A binder for this site had to solve a mixed chemical problem: covering nonpolar side chains on helices and loops while accommodating the glutamates, lysines and arginine scattered among them. The target was a putative archaeal pterin-4-alpha-carbinolamine dehydratase, and the binder was a 126-residue nanobody.

Target sequence: MSSLEKLASEKSIERKGIPPMTKKEAEPLLQVLHGWTLSDGSIEKEFQFKSYLAGLDFAYSVGKIAEEQDHHPDILIRWRRVKLTLSTHSVKGLSQNDFIVAAKSEVKYRETSPG

Starting nanobody: QVQLVESGGGLVQPGGSLRLSCAASGFTSPSDRVDTMGWFRQAPGQGLEAVAAIIVFLEVTYYADSVKGRFTISRDNSKNTLYLQMNSLRAEDTAVYYCAASKLMKLVTPSAFDYWGQGTLVTVSS

The predicted pose of the binder on its target:
């Protein structure tokens, strides 16, 4: 199992009263995630698709992940592109849940875009 | 109950090497699972400083800038033991070294660590 798949196997659990992840803590986890960038207390990635409807299908799949994990990205749907932005309001920055949901979304993208 | 026991501290000359060990035991339920293990140090009159940490199931590591290239964190999964190999030791590495573990994927924030060892003293002196 890859590090991406191991991270995607974790469960998003709300934890209150913890400090947000520092840049030093986030950067090693970003290296597990391909193509994600750190921006102002959030992480984000834009995914590309062969059709607008493939992007919508992906966005819906991410929405199901978000409901299951009780942790919801901002999902921006554009022409054949979907951008995910994750942060954790309760810590005013990043938590491990952001990386967990990002990893689950990456695994879903692989399933819908084989090769 | 989760317990962390450090060993391997002592007196060493500058440029020397030491290997610290942390034996972890008492993981009797799923709620005892830790995601991060690491080493903190405290020099006299200073606060705790994160030295090195590992997110155990990902093998993602962190090192303080002051120890990069000289210290190596590792684990023996079969014995639930954490190691810190310290090479090219300097006087400023003199401190009490603590093994710590967190239920979170936190690497540097002491308040996020749930379990602490008693500490082992490392003295680097000629």
């Amino acid at each position: 199992m890859s590090s991406l798949e191991k991270l995607a196997s974790e469960k998003s659990i709300e934890r209150k009263g913890i400090p947000p992840m520092t840049k030093k803590e986030a950067e090693p986890l970003l290296q597990v995630l391909h193509g994600w960038t750190l921006s102002d207390g959030s992480i984000e990635k834009e995914f590309q698709f062969k059709s607008y409807l493939a992007g919508l299908d992906f966005a819906y799949s991410v929405g199901k992940i978000a409901e299951e994990q009780d942790h919801h990205p901002d999902i921006l749907i554009r022409w054949r592109r979907v951008k995910l932005t994750l942060s954790t309001h309760s810590v005013k920055g990043l938590s491990q849940n952001d990386f967990i949901v990002a990893a689950k979304s990456e695994v879903k993208y692989r399933e819908t875009s084989p090769g | 109950q989760v317990q962390l026991v450090e060993s391997g501290g002592g007196l060493v000359q500058p440029g020397g090497s030491l290997r610290l060990s942390c034996a972890a035991s008492g993981f009797t339920s799923p709620s005892d699972r830790v995601d991060t293990m690491g080493w903190f140090r405290q020099a006299p009159g200073q606060g705790l400083e994160a030295v090195a940490a590992i997110i155990v199931f990902l093998e993602v590591t962190y090192y303080a800038d002051s120890v990069k290239g000289r210290f190596t964190i590792s684990r023996d999964n079969s014995k639930n033991t954490l190691y810190l190999q310290m090479n090219s030791l300097r006087a400023e590495d003199t401190a009490v070294y603590y093994c710590a573990a967190s239920k979170l994927m936190k690497l540097v924030t002491p308040s996020a660590f749930d379990y602490w060892g008693q500490g082992t003293l490392v003295t680097v002196s000629s």

Every structure and every effect on binding described here came from computation, with nothing measured at the bench. Residues were numbered sequentially along each chain, not by an antibody scheme.

In the starting model, the binder's CDR1 placed Arg33 and Asp35 near target Glu10. CDR2 lay against the target's helical residues Ser3, Lys6, Leu7, Lys24, Pro28 and Leu29, while CDR3 reached the loop from Arg15 to Pro20, along with Leu7, Glu25, Gln96 and Ile100. Each variant was built from, and compared with, the best design so far, called the parent sequence.

The first variant had asparagine in place of Leu107 in CDR3, and predicted binding was sharply down. Leucine had rested against target Glu25 and formed a backbone hydrogen bond with it. The variant could not be placed reliably on the target. Since asparagine is similar in size but polar, the result suggested that the nonpolar side chain mattered.

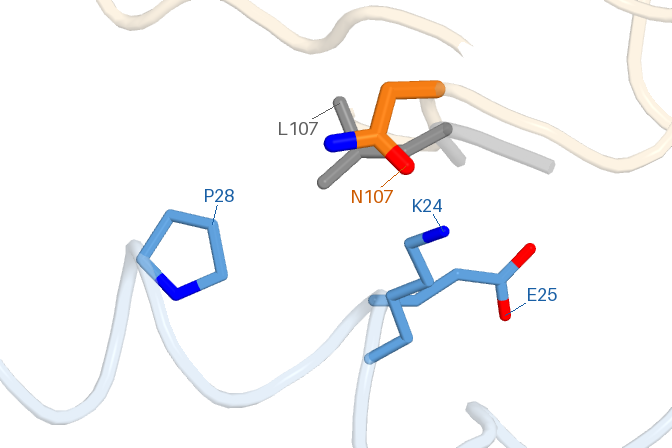
Asparagine in place of Leu107 near target Lys24, Glu25 and Pro28, with the old side chain gray, the new one orange and target residues blue. Throughout, dashed lines are the polar contacts of just the one model drawn; the text counts only contacts that most of the models share.

Between the parent sequence and a variant with glutamine in place of both Phe57 and Leu107, the parent was by far the better predicted binder. Phe57 in CDR2 had lain against target Lys6 and Glu10, and Leu107 against Glu25. With polar amides at both positions, no trustworthy complex emerged, and the cost could not be divided between the mutations.

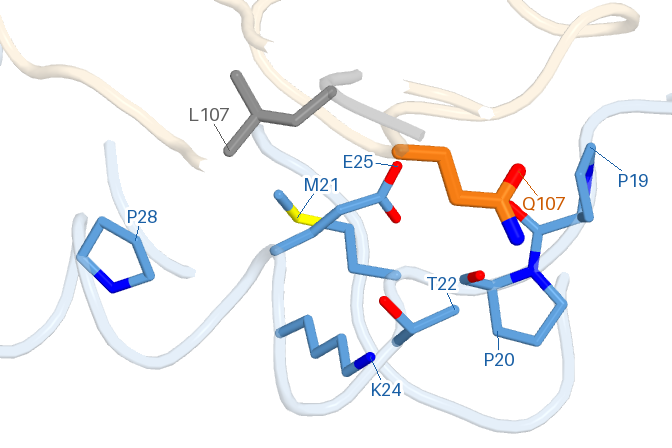
Glutamine in place of Leu107, overlaid on the parent's pose, with target Pro19 to Thr22, Lys24, Glu25 and Pro28.

Binding was next evaluated for histidine in place of Arg33 together with leucine in place of Phe57, a pair that hurt it in the model. Arg33 had formed a salt bridge with target Glu10, whereas the shorter, mostly neutral histidine found no stable partner. Leu57 still touched Lys6 and Glu10, but binder Leu58 lost target Ser3 and binder Met105 lost Ile100. The missing salt bridge was a plausible cause, though it was not tested alone.

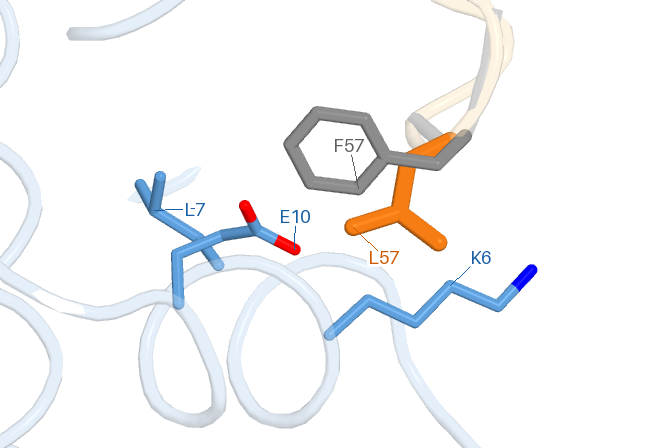
Leucine in place of Phe57, with target Lys6, Leu7 and Glu10.

Taken alone, lysine in place of Leu107 gave a variant expected to bind far less tightly than the parent sequence. A positive charge might have seemed a good match for target Glu25, against which the leucine had packed, but the model settled on no dependable arrangement. Nonpolar contact appeared to count for more here than complementary charge.

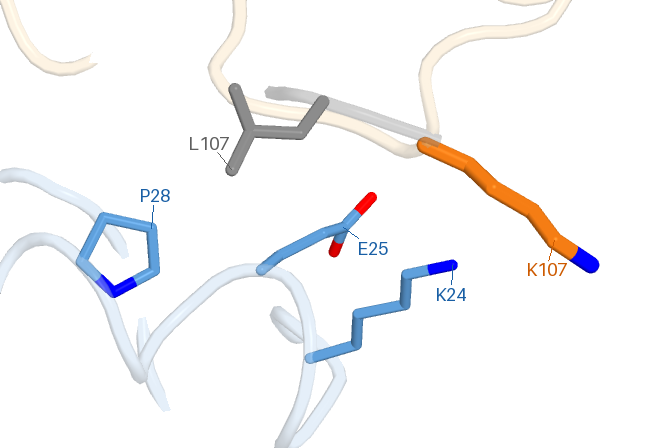
Lysine in place of Leu107, with target Lys24, Glu25 and Pro28.

With alanine in place of Val60 in CDR2, computed affinity held about steady. Valine had sat against target Pro28, which the smaller alanine only grazed. Meanwhile binder Leu107 picked up contact with Pro28, and binder Thr109 gained a hydrogen bond to Glu25, perhaps making up the difference. The mutation was not kept.

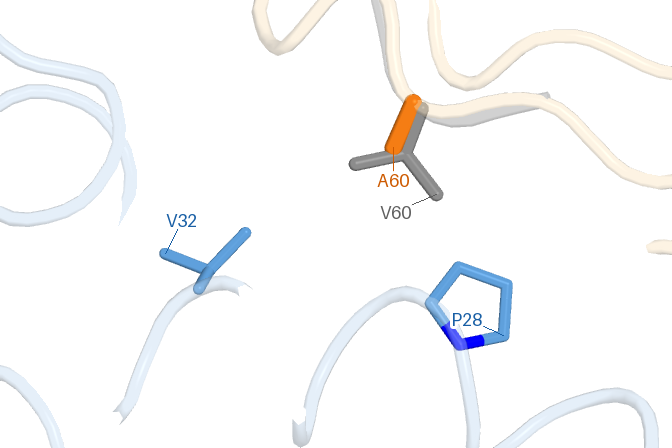
Alanine in place of Val60, with target Pro28 and Val32.

When tyrosine was put in place of Lys106 in CDR3, predicted binding went up greatly. Lysine had formed a salt bridge with target Glu25 and hydrogen bonds to the backbone of Pro19 and Pro20. Tyrosine kept the bond to Pro19 and lay against Pro19, Met21 and Glu25, so its ring seemed to offer packing worth more than the lost charge pair. Nearby, binder Leu107 reached target Pro28, Val108 reached Lys24, and Thr109 gained a backbone hydrogen bond with Glu25, although Leu104 let go of Ile18. This variant became the parent sequence.

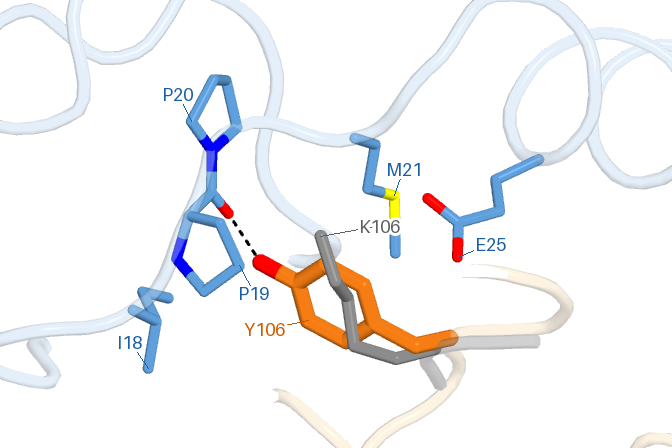
Tyrosine in place of Lys106, with target Ile18 to Met21 and Glu25.

For threonine in place of Met105 in CDR3, the prediction was a large drop in binding. Methionine had touched both target Leu7 and Gln96. Threonine retained the packing and backbone hydrogen bond with Gln96 but no longer met Leu7, probably because it was too short. Binder Leu58 also lost Lys6 and Leu7, and Tyr62 lost Lys24. New contacts, including a salt bridge from binder Asp114 to target Arg15, did not compensate.

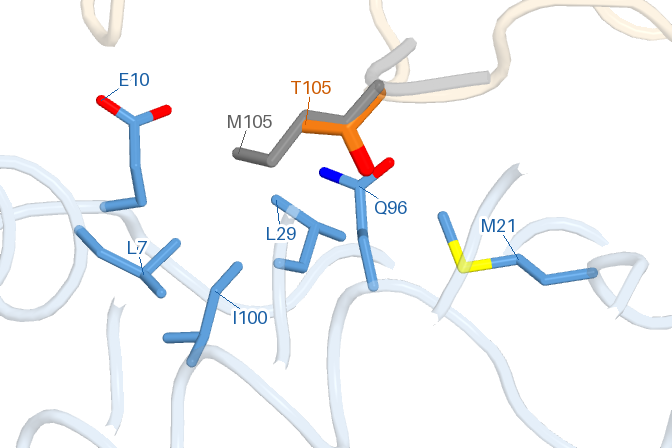
Threonine in place of Met105, with target Leu7, Glu10, Met21, Leu29, Gln96 and Ile100.

Of the parent sequence and a variant with aspartate in place of Leu107, the parent was modelled as much the stronger binder. Leucine by now contacted both target Glu25 and Pro28, while the aspartate variant had no credible bound position. The mutation presumably removed nonpolar packing and also brought a negative charge close to Glu25.

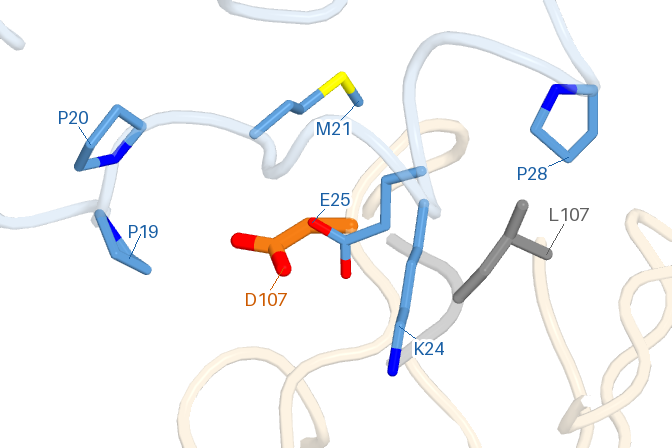
Aspartate in place of Leu107, overlaid on the parent's pose, with target Pro19 to Met21, Lys24, Glu25 and Pro28.

Histidine in place of Leu104 in CDR3 was then assessed, and it hurt predicted binding. Leucine had leaned on target Arg15 and Gln96. Histidine instead hydrogen-bonded to Arg15 and touched Ile18, as binder Tyr106 now did too. These contacts did not clearly explain the decline, though the cost of taking a polar ring out of water may have contributed.

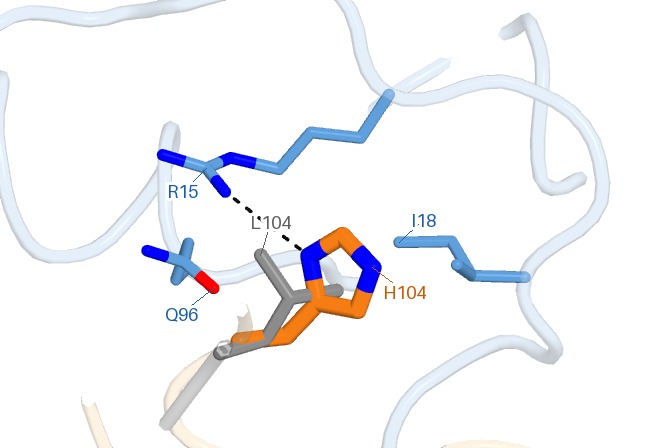
Histidine in place of Leu104, with target Arg15, Ile18 and Gln96.

Taken together, asparagine in place of Met105 and threonine in place of Val108 were predicted to make binding far weaker than in the parent sequence. Met105 had spanned target Leu7 and Gln96, and Val108 had contacted Thr22, Lys24 and Glu25. The new complex was too uncertain to interpret. The earlier result with threonine at 105 cast suspicion on the loss of methionine, but this pair could not establish that.

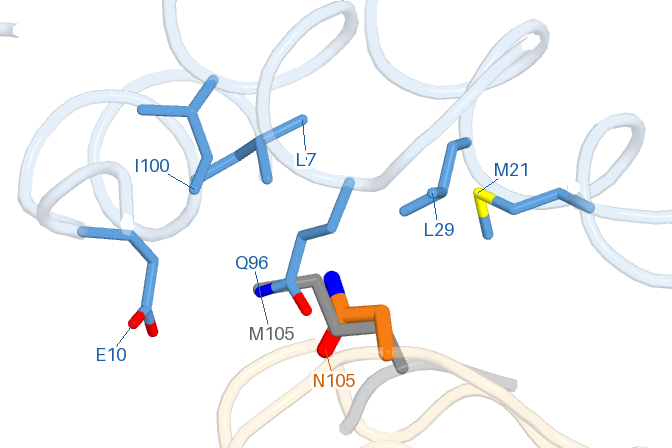
Asparagine in place of Met105, with target Leu7, Glu10, Met21, Leu29, Gln96 and Ile100.

With methionine in place of Tyr62 and lysine in place of Leu104, computed affinity fell steeply. Tyr62 in CDR2 had rested on target Lys24, and Leu104 on Arg15 and Gln96. No reliable placement was found for the variant. Repulsion between the new lysine and Arg15 was one possible reason, and loss of the aromatic ring beside Lys24 was another.

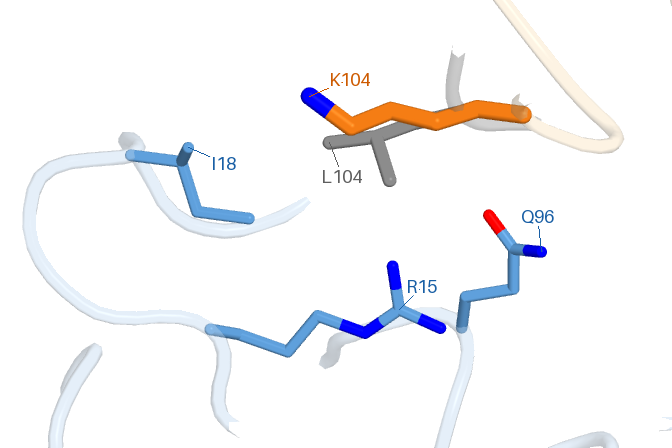
Lysine in place of Leu104, with target Arg15, Ile18 and Gln96.

When histidine was put in place of Tyr106 and threonine in place of Val108, modelled binding went up. Histidine preserved the hydrogen bond to the backbone of target Pro19 and the packing against Met21 and Glu25. It no longer packed against Pro19, but binder Ala112 now did, and Leu104 regained target Ile18. Threonine gave up valine's contacts with Thr22 and Lys24, kept those with Glu25, and added a hydrogen bond to it. A hydroxyl suits a neighboring carboxylate, but neither mutation could be credited alone. Both were carried into the new parent sequence.

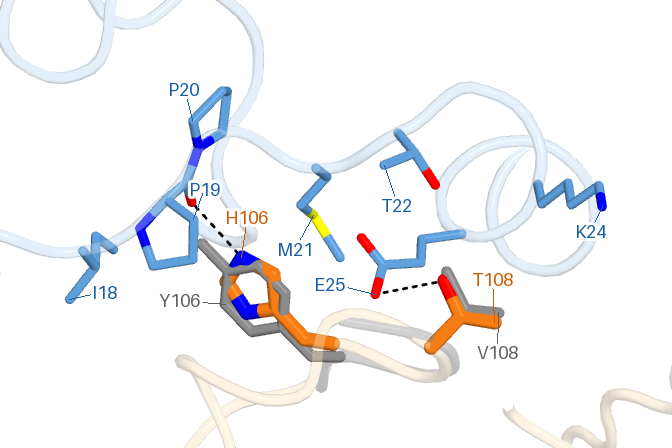
Histidine in place of Tyr106 and threonine in place of Val108, with target Ile18 to Thr22, Lys24 and Glu25.

For valine in place of both Phe57 and Leu107, predicted binding was down. Val57 scarcely reached target Lys6 and Glu10, which the phenyl ring had covered, and Val107 held Glu25 but lost Pro28. Binder Leu58 and Tyr62 also lost Ser3 and Lys24, respectively. The smaller nonpolar side chains seemed to allow a defined complex while filling it less well.

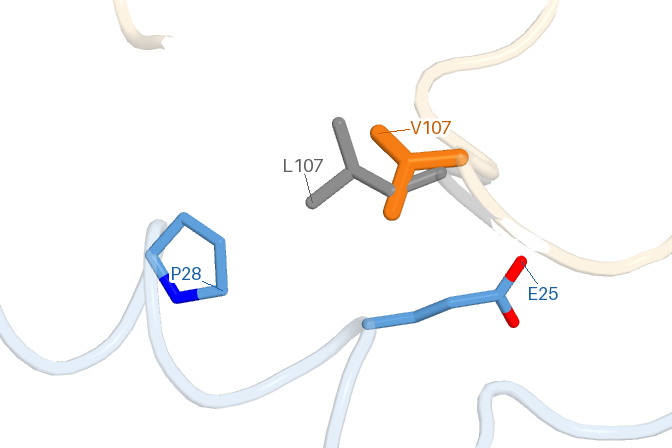
Valine in place of Leu107, with target Glu25 and Pro28.

Between the parent sequence and a variant with valine in place of Leu58 in CDR2, neither was clearly the better predicted binder. Valine kept leucine's contacts with target Ser3 and Leu7, lost Lys6, and added a backbone hydrogen bond with Ser3. Binder Glu59 formed a salt bridge with Lys6 and Met105 reached Glu10, while binder Phe57 and Tyr62 lost their packing. Gains and losses apparently cancelled, and the parent was retained.

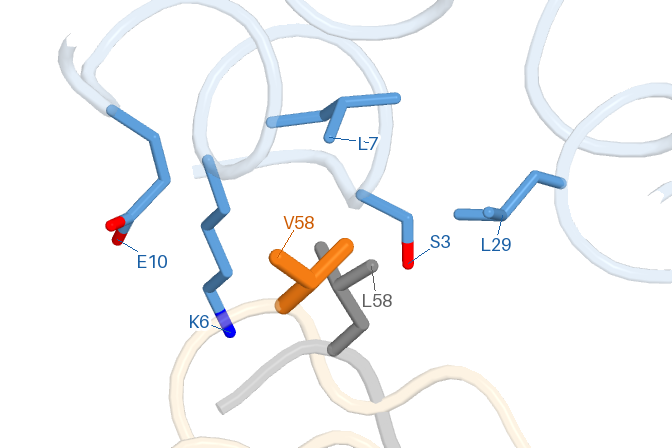
Valine in place of Leu58, with target Ser3, Lys6, Leu7, Glu10 and Leu29.

Binding was computed for phenylalanine in place of Met105 with aspartate in place of Leu107, which hurt it severely. Methionine had contacted target Leu7 and Gln96, and leucine Glu25 and Pro28, but the variant yielded no convincing complex. Aspartate at 107 had already been very costly by itself, so little could be learned about phenylalanine at 105.

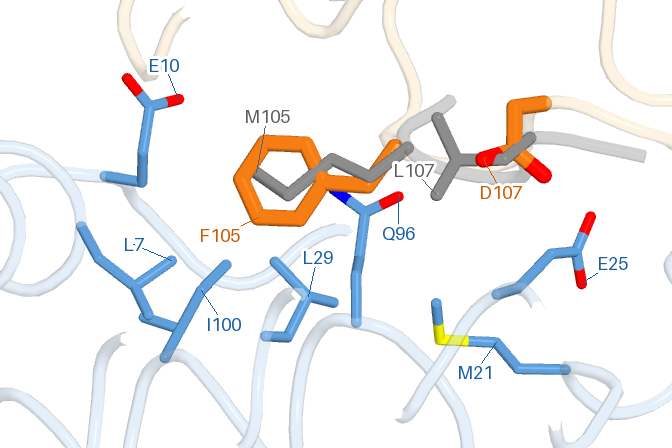
Phenylalanine in place of Met105 and aspartate in place of Leu107, with target residues including Leu7, Glu25, Gln96 and Ile100.

The best design overall carried histidine in place of Lys106 and threonine in place of Val108. It was predicted to bind far better than the starting nanobody, through a confidently modelled interface.

Final sequence: QVQLVESGGGLVQPGGSLRLSCAASGFTSPSDRVDTMGWFRQAPGQGLEAVAAIIVFLEVTYYADSVKGRFTISRDNSKNTLYLQMNSLRAEDTAVYYCAASKLMHLTTPSAFDYWGQGTLVTVSS

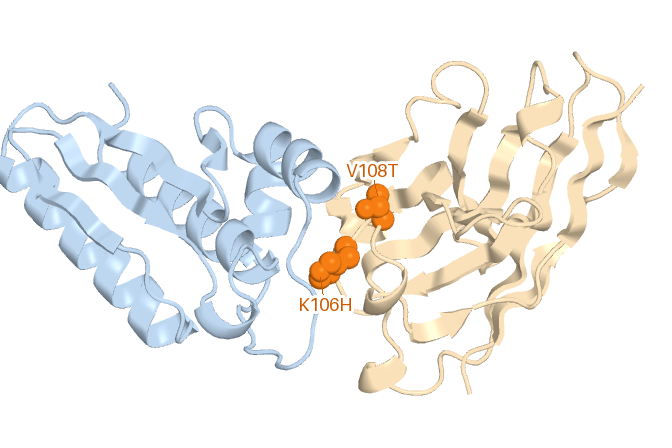
The whole final complex, with the target pale blue, the binder pale orange, and the changed side chains His106 and Thr108 as orange spheres.

The predictions favored an interface carried by binder positions 104 to 108: leucine at 104 beside target Arg15, a long nonpolar methionine at 105 between Leu7 and Gln96, and leucine at 107 against Glu25 and Pro28. At 106 they preferred a ring able to hydrogen-bond to the target's Pro19 backbone while packing against Met21, best of all as histidine paired with a threonine at 108 that bonded to Glu25. Binder Arg33 and Phe57 seemed worth keeping near target Glu10, though they were changed only in combinations, while positions 58 and 60 tolerated smaller nonpolar residues. The predictions argued against polar or charged side chains at 107 and probably 104, against short polar ones at 105, and against assuming that a charged target residue needs an opposite charge beside it.